# Designing a minibinder against a Brachybacterium phosphatase domain

The target is a phosphotyrosine protein phosphatase I domain-containing protein from Brachybacterium, and the sequence here may be one domain of it. The site is a mostly helical surface, rich in arginines, with small nonpolar residues between them and a loop alongside.

Target sequence: MTTDSIDSILVVCTGNICRSPVGEGLLRHRLAPRRIAVSSAGTHAVVGRRPVPEAISTVLESTGEELRGRGTQLTLEAVEAADLILTMSTRQRASVTALSPRAVRRTFTLLEFTRITELLGDDEVHGSLADLVRACAPLRRLANASLAGMDIADPYGGPPAGYVKSFSMIATAVDDSARAIGRSLEEPLPS

Starting binder sequence: RIMTDKEAFAFGNELLKILKKGDRKKFKKLLKEKKPKLTPEQRVDIFLYLLDDFDDDIDEDLFF

Predicted complex (target, then binder):
């Protein structure tokens, strides 16, 4: 593929106007010095709608950047193109896998992936995101039996405290996983 | 009708034992029989569990 040198992350939730735009915006910001494309989509997207005001405010306050995307429906093509797929829930992980069974090994919930990156050694260096994801696969076992607690709740339509809780969970997980990604890719192979 | 998560985990262990014995016919038969009782999420959980020991031996299309 002509884009093998450009790593890509796809962030997925249901509507793509609340949780995944926040994950996308924060992750893109945290990874900005690196050549990693970040996008988001929804399993049942509110196509064409801007992110909810709470998502826009959260990302703006954290990064100084305004979210610009609109709800985008998850497609087979997007799933197959991404090196890493991060979902907000196990239900969405199952939806991605049903759409493309081949993606199962590179699809994780955000909380699952973050936990797996905590198990990576600080001295492990990989040449690409795909290589990092491949190194993550053997570590998934530790999270397997406890996946019921790996969801970030959909705050949409609920009280303000729900937004604060869900977005705080996303922000913490993004900070931790982006740091782990950055450490893993800091010393790429000589070319 | 739908398995609880504990029942699905036990079923995953049953499938693992069958695969370790090499009984692929029993594996396929039992999976086909029980798959309708599993949620999509439970199917992913079981599939990922089995991959640790049988990475190239399990057809994703059997589960999904």
């Amino acid at each position: 593929m002509t884009t093998d040198s450009i790593d890509s992350i796809l962030v997925v939730c249901t509507g793509n106007i609340c949780r995944s735009p926040v994950g996308e915006g924060l992750l893109r910001h945290r990874l900005a010095p690196r050549r990693i494309a970040v996008s988001s989509a929804g399993t049942h997207a509110v196509v064409g709608r801007r992110p909810v005001p709470e998502a826009i405010s959260t990302v703006l306050e954290s990064t100084g950047e305004e979210l610009r995307g609109r709800g985008t429906q998850l497609t087979l093509e997007a799933v197959e193109a991404a090196d890493l797929i991060l979902t907000m829930s196990t239900r969405q992980r199952a939806s991605v896998t049903a759409l493309s069974p081949r993606a199962v090994r590179r699809t994780f919930t955000l909380l699952e992936f973050t936990r797996i990156t905590e198990l990576l050694g600080d001295d492990e260096v990989h040449g690409s995101l795909a290589d990092l994801v491949r190194a993550c696969a053997p570590l998934r076992r530790l999270a397997n039996a406890s996946l019921a607690g790996m969801d970030i709740a959909d705050p949409y339509g609920g009280p303000p405290a729900g937004y604060v809780k869900s977005f705080s969970m996303i922000a913490t997980a993004v900070d931790d996983s982006a740091r782990a990604i950055g450490r893993s890719l800091e010393e790429p192979l000589p070319s | 009708r739908i398995m609880t998560d504990k029942e699905a985990f036990a079923f995953g262990n049953e499938l693992l034992k069958i695969l370790k014995k090499g009984d692929r016919k029993k594996f396929k038969k039992l999976l086909k029989e029980k798959k309708p009782k599993l949620t999509p999420e439970q199917r992913v959980d079981i599939f990922l569990y089995l991959l640790d020991d049988f990475d190239d031996d399990i057809d994703e299309d059997l589960f999904f």

All structures and effects on binding described here are computed, and none is measured. The binder's residues run from 1 to 64, so any residue numbered 90 or above is the target's.

The starting binder docks mainly through its third helix. Glu41 rests on the target's Thr90 and Arg91, Val44 on Ala94 and Thr97, Phe47 on Val104, Leu48 on Arg140, and Leu51 on Arg105. Asp45 forms a salt bridge with Arg93, as does Asp52 with Arg141. In the binder's tail, Asp55 and Glu60 pair with Arg105, while Phe64 lies against Thr97 and Pro101.

## D5L, P40A and Y49F

What happens when D5L in the first helix joins P40A and Y49F in the third?

Predicted affinity decreases, and the starting design stays. Asp5 and Tyr49 have no lasting contact beforehand, and Pro40 only grazes Ala94. The new design cannot be placed reliably on the target, and the old contacts do not reveal which substitution is responsible.

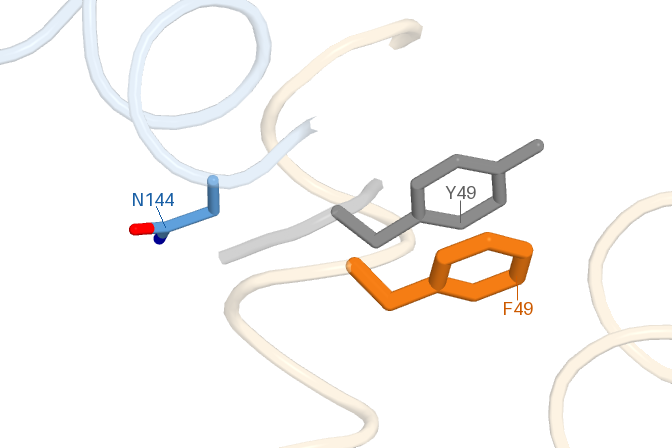
Y49F beside the target's Asn144, with the old side chain gray, the new one orange and the target residue blue. These views use one predicted model apiece and draw its polar contacts as dashes; some don't hold up in repeat predictions, and the text doesn't count them.

## L51Y

How does the starting design respond to L51Y, which swaps an aliphatic side chain for an aromatic one?

The substitution is expected to hurt and is dropped. Leu51 leans on Arg105, whereas the tyrosine design has no dependable docking arrangement. The larger ring may be hard to accommodate in this particular sequence background.

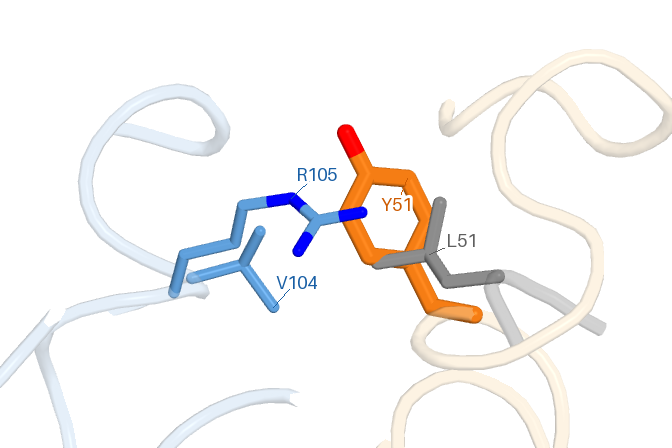
L51Y with the target's Val104 and Arg105.

## Y49Q, E60D and F64D

What comes of combining Y49Q with E60D and F64D in the tail?

The result is a predicted loss, so the starting design remains. Glu60 originally reaches Pro101 and Arg105, and Phe64 covers Thr97 and Pro101; afterward, the binder's placement is uncertain. A shorter acid or the loss of either ring could matter, but their effects cannot be separated.

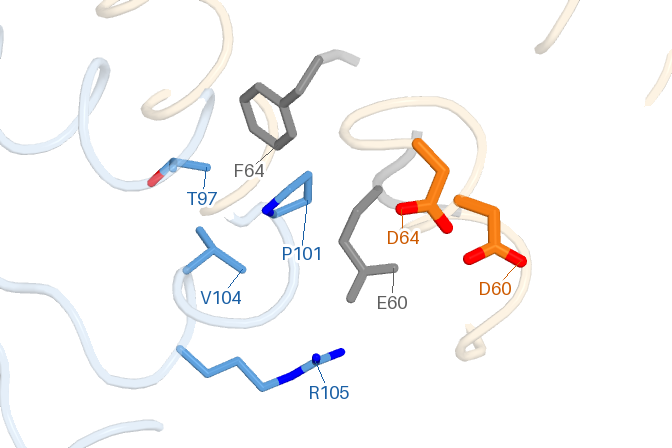
E60D and F64D laid onto the earlier design's pose, with the target's Thr97, Pro101, Val104 and Arg105.

## D52S

What does D52S do by putting a small, neutral side chain in place of an acid on the third helix?

Predicted affinity increases greatly, making this the best design so far. The salt bridge to Arg141 disappears, but Ser52 nestles against Pro138 and Arg141 and hydrogen bonds to their backbone. Leu51 moves from Arg105 to Ala137, Val44 reaches Arg93, and Ile58 gains a backbone hydrogen bond with Arg105. The smaller residue probably lets the helix settle into a better fit.

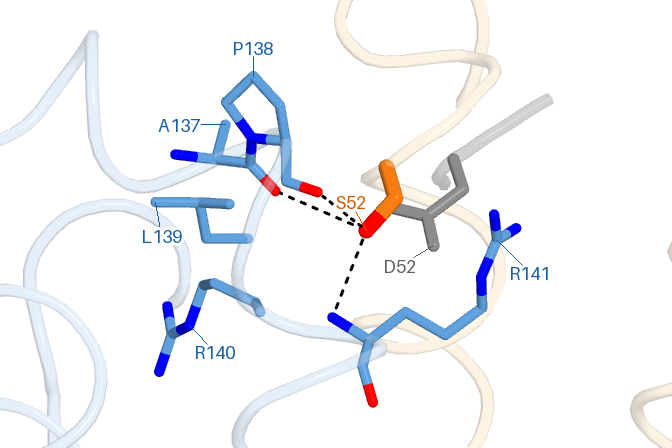
D52S with the target's stretch from Ala137 to Arg141.

## L51Y and F64Q

With Ser52 in place, how do L51Y and F64Q fare together?

They bring a predicted gain, and both are carried forward. Tyr51 spans Arg105, Ala137 and Arg140, where leucine meets only Ala137. Gln64 keeps Thr97 and Pro101 but gives up Val104, which Leu48 now touches. Phe9 and Tyr49 reach Ala145, although Ser52 loses its hydrogen bonds and Val44 leaves Arg93.

Since L51Y alone is a predicted loss in the starting design, context seems to matter. Ser52 may make room for the ring, or Gln64 may supply the gain.

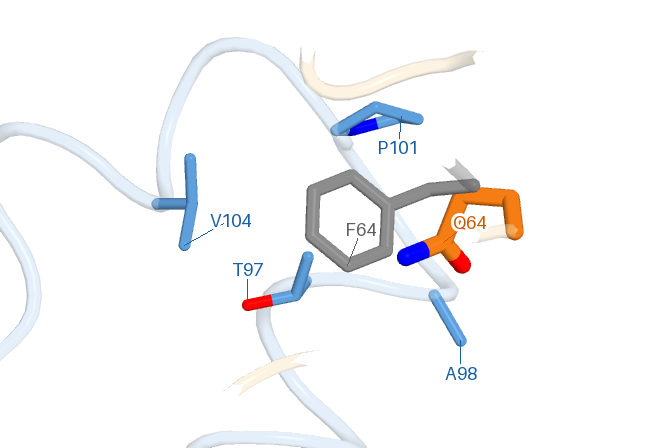
F64Q with the target's Thr97, Ala98, Pro101 and Val104.

## D53L

How does D53L, which makes another acid on the third helix nonpolar, affect the design?

Predicted affinity decreases sharply, and Asp53 is retained. The aspartate lies against Arg141 in a salt bridge, while the leucine design finds no convincing pose. Leucine cannot pair with that positive charge, which may explain the loss.

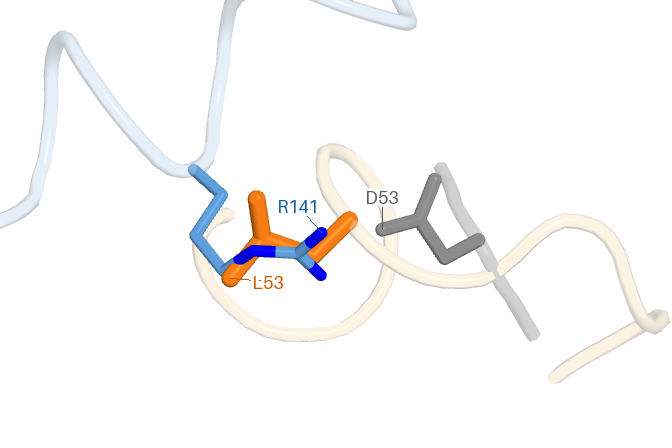
D53L laid onto the earlier design's pose, with the target's Arg141.

## F9L

What follows when F9L removes a ring from the first helix?

Predicted affinity is essentially unchanged, and Phe9 stays. Phenylalanine touches Ala145 and Leu147; leucine keeps Ala145, while Asp45 picks up Leu147. Either hydrophobic side chain appears adequate beside this target loop.

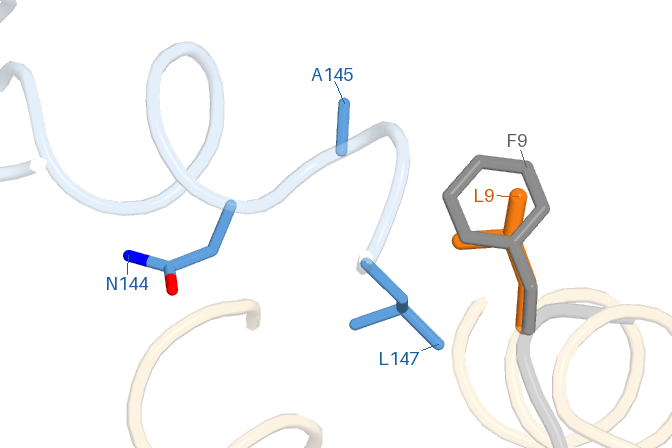
F9L with the target's Asn144, Ala145 and Leu147.

## L16D, D61E and L62D

What is the effect of L16D in the first helix, with D61E and L62D in the tail?

This design is superior by the score and becomes the best design so far. Asp16 forms a salt bridge with Arg141, which leucine only brushes, and Glu61 sits more fully on Pro101. Position 62 has no regular partner before or after. Asp53 keeps its salt bridge but loses its packing on Arg141, and the like-charged Lys20 comes near that arginine.

Extra negative charge plausibly suits this positive surface, though no single substitution can be credited.

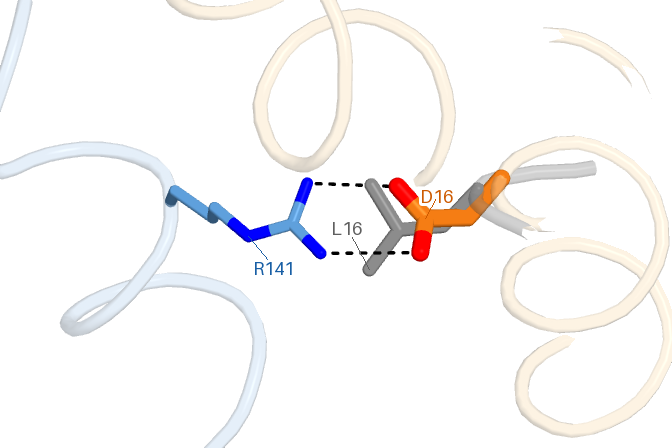
L16D with the target's Arg141.

## S52L

How does position 52 respond to a larger, hydrophobic side chain in S52L?

There is a large predicted loss, so serine stays. Ser52 now lightly touches Ala137, Pro138 and Arg141. Leucine presses on Pro138, while Phe9 loses Ala145, Leu48 loses Arg93, and Lys20 moves away from Arg141. Serine outperforms both aspartate and leucine, suggesting that bulk here disturbs the seating of the helix.

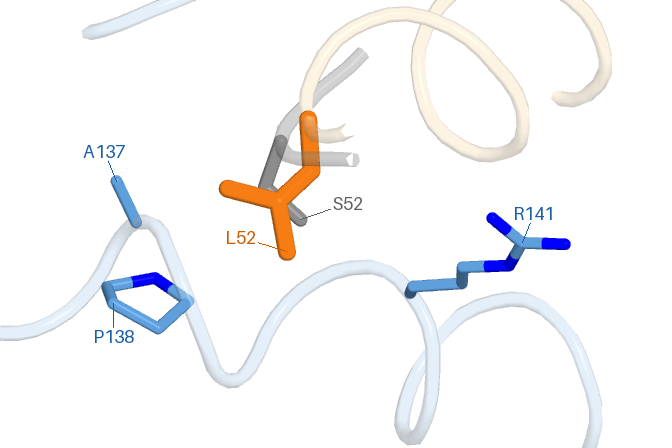
S52L with the target's Ala137, Pro138 and Arg141.

## F54L

What does F54L do, just past the end of the third helix?

It is expected to hurt considerably and is not kept. Phe54 only skims Arg141, and leucine makes no persistent target contact. Yet the salt bridges from Asp53 to Arg141 and from Asp55 to Arg105 both vanish. The ring may work indirectly, holding its acidic neighbors in position.

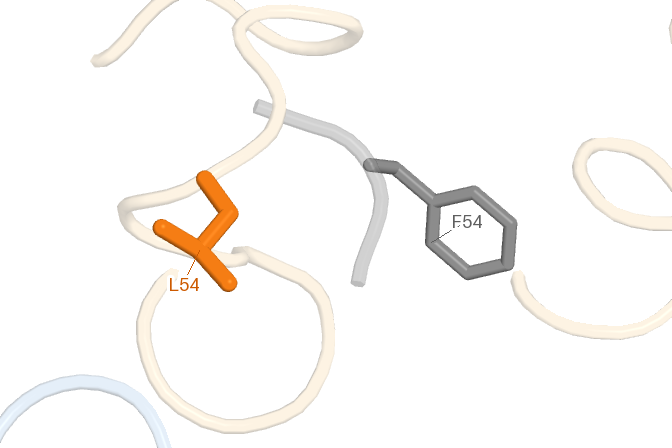
F54L with the old binder laid onto the new pose and no target residue near enough to draw.

## K25E

How does the charge reversal K25E in the second helix play out?

The design is about level by the score, and Lys25 remains. Neither side chain engages the target steadily, so added negative charge seems to matter little at this distance.

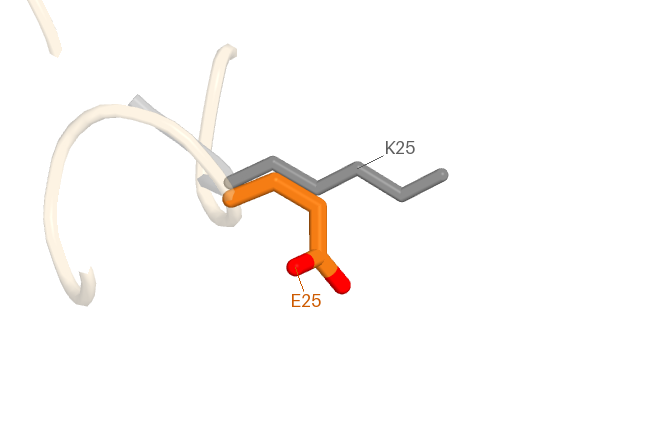
K25E, with no target residue close enough to show.

## V44Q and Y51W

What happens when V44Q and Y51W enlarge side chains on the third helix?

Predicted affinity decreases steeply, and both are discarded. Val44 fits against Arg93, Ala94 and Thr97, and Tyr51 against Arg105, Ala137 and Arg140, but the new design has no trustworthy placement. Glutamine may be too long or polar, or tryptophan too broad; either could be responsible.

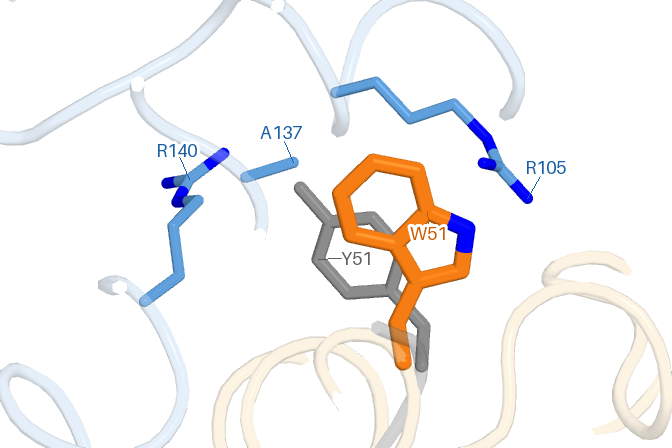
Y51W laid onto the earlier design's pose, with the target's Arg105, Ala137 and Arg140.

## F47N

What results from F47N, which trades a ring for a small amide?

The design is far inferior by the score, so Phe47 stays. Its ring rests on Val104, and with asparagine no clear binding pose emerges. A short polar side chain probably cannot replace that hydrophobic contact.

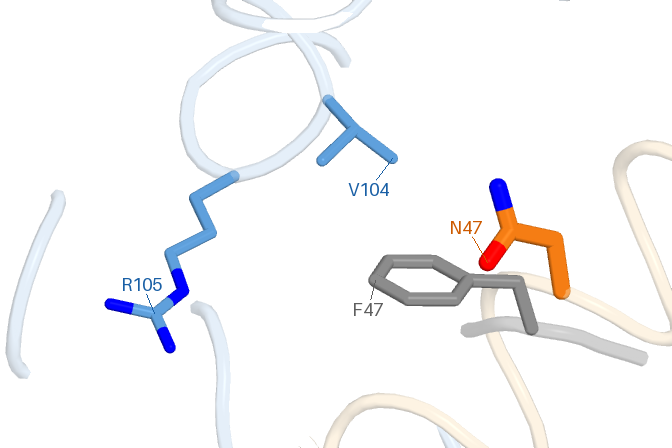
F47N with the target's Val104 and Arg105.

## F9D, F47Y and D53E

How does F9D fare alongside the more conservative F47Y and D53E?

Together they give a large predicted loss, and none is kept. Beforehand, Phe9 meets Ala145, Phe47 meets Val104, and Asp53 pairs with Arg141; afterward, the docking is unresolved. Polar groups facing nonpolar partners could be costly, as could a longer acid, but this design does not distinguish among them.

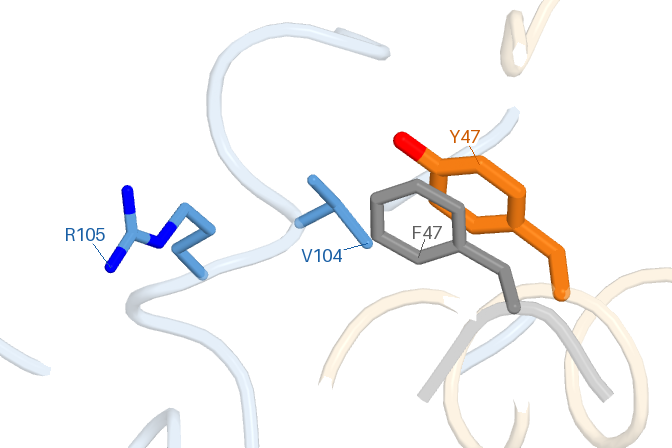
F47Y with the target's Val104 and Arg105.

## D45G

What happens when D45G removes a side chain from the third helix?

Predicted affinity increases, and the substitution is kept. Asp45's salt bridge with Arg93 is gone, and glycine makes only glancing contact with Arg93, Asn144 and Leu147. Tyr49, however, now settles against Asn144. The freed space may allow a closer fit that outweighs both the lost charge pair and glycine's usual cost to a helix.

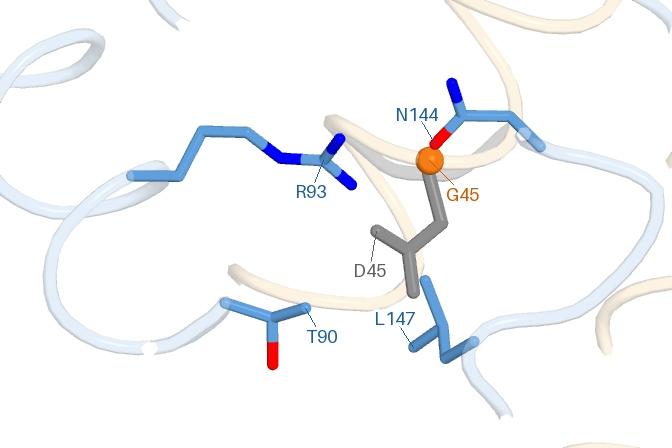
D45G with the target's Thr90, Arg93, Asn144 and Leu147.

## The resulting design

The best design overall carries L16D, D45G, L51Y, D52S, D61E, L62D and F64Q. It is far superior to the start by the score, and its interface is predicted with confidence.

Final binder sequence: RIMTDKEAFAFGNELDKILKKGDRKKFKKLLKEKKPKLTPEQRVGIFLYLYSDFDDDIDEEDFQ

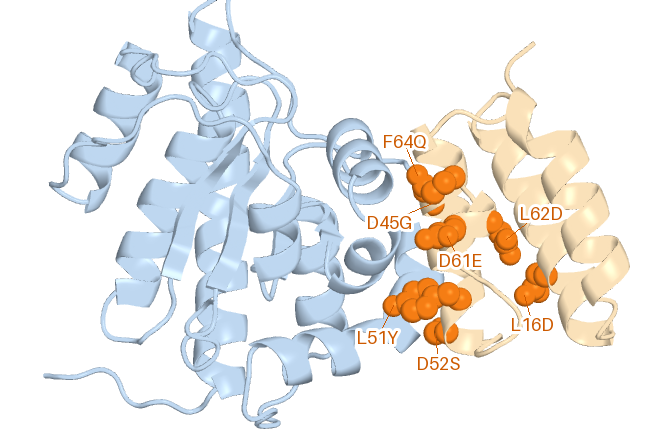
The whole final complex, with the target pale blue, the binder pale orange and the side chains that differ from the start as orange spheres.

## What this target wants from a binder

The predictions favor a helix with a largely hydrophobic face: Val44 against the target's Ala94 and Thr97, Phe47 and Leu48 against Val104, and Tyr49 along Arg141, Asn144 and Ala145. Tyr51 fits against Arg105, Ala137 and Arg140, at least in company with Ser52 and Gln64. Small residues are preferred at positions 45 and 52, even at the cost of salt bridges.

Around that face, the favored design sets acids within reach of target arginines: Asp16 and Asp53 at Arg141, Glu41 at Arg91, and Glu60 at Arg105. Position 9 accepts phenylalanine or leucine, while position 54 prefers phenylalanine despite little direct contact.

The predictions argue most clearly against bulk at position 52, a small polar residue at 47, a nonpolar replacement for Asp53, and removal of the ring at 54.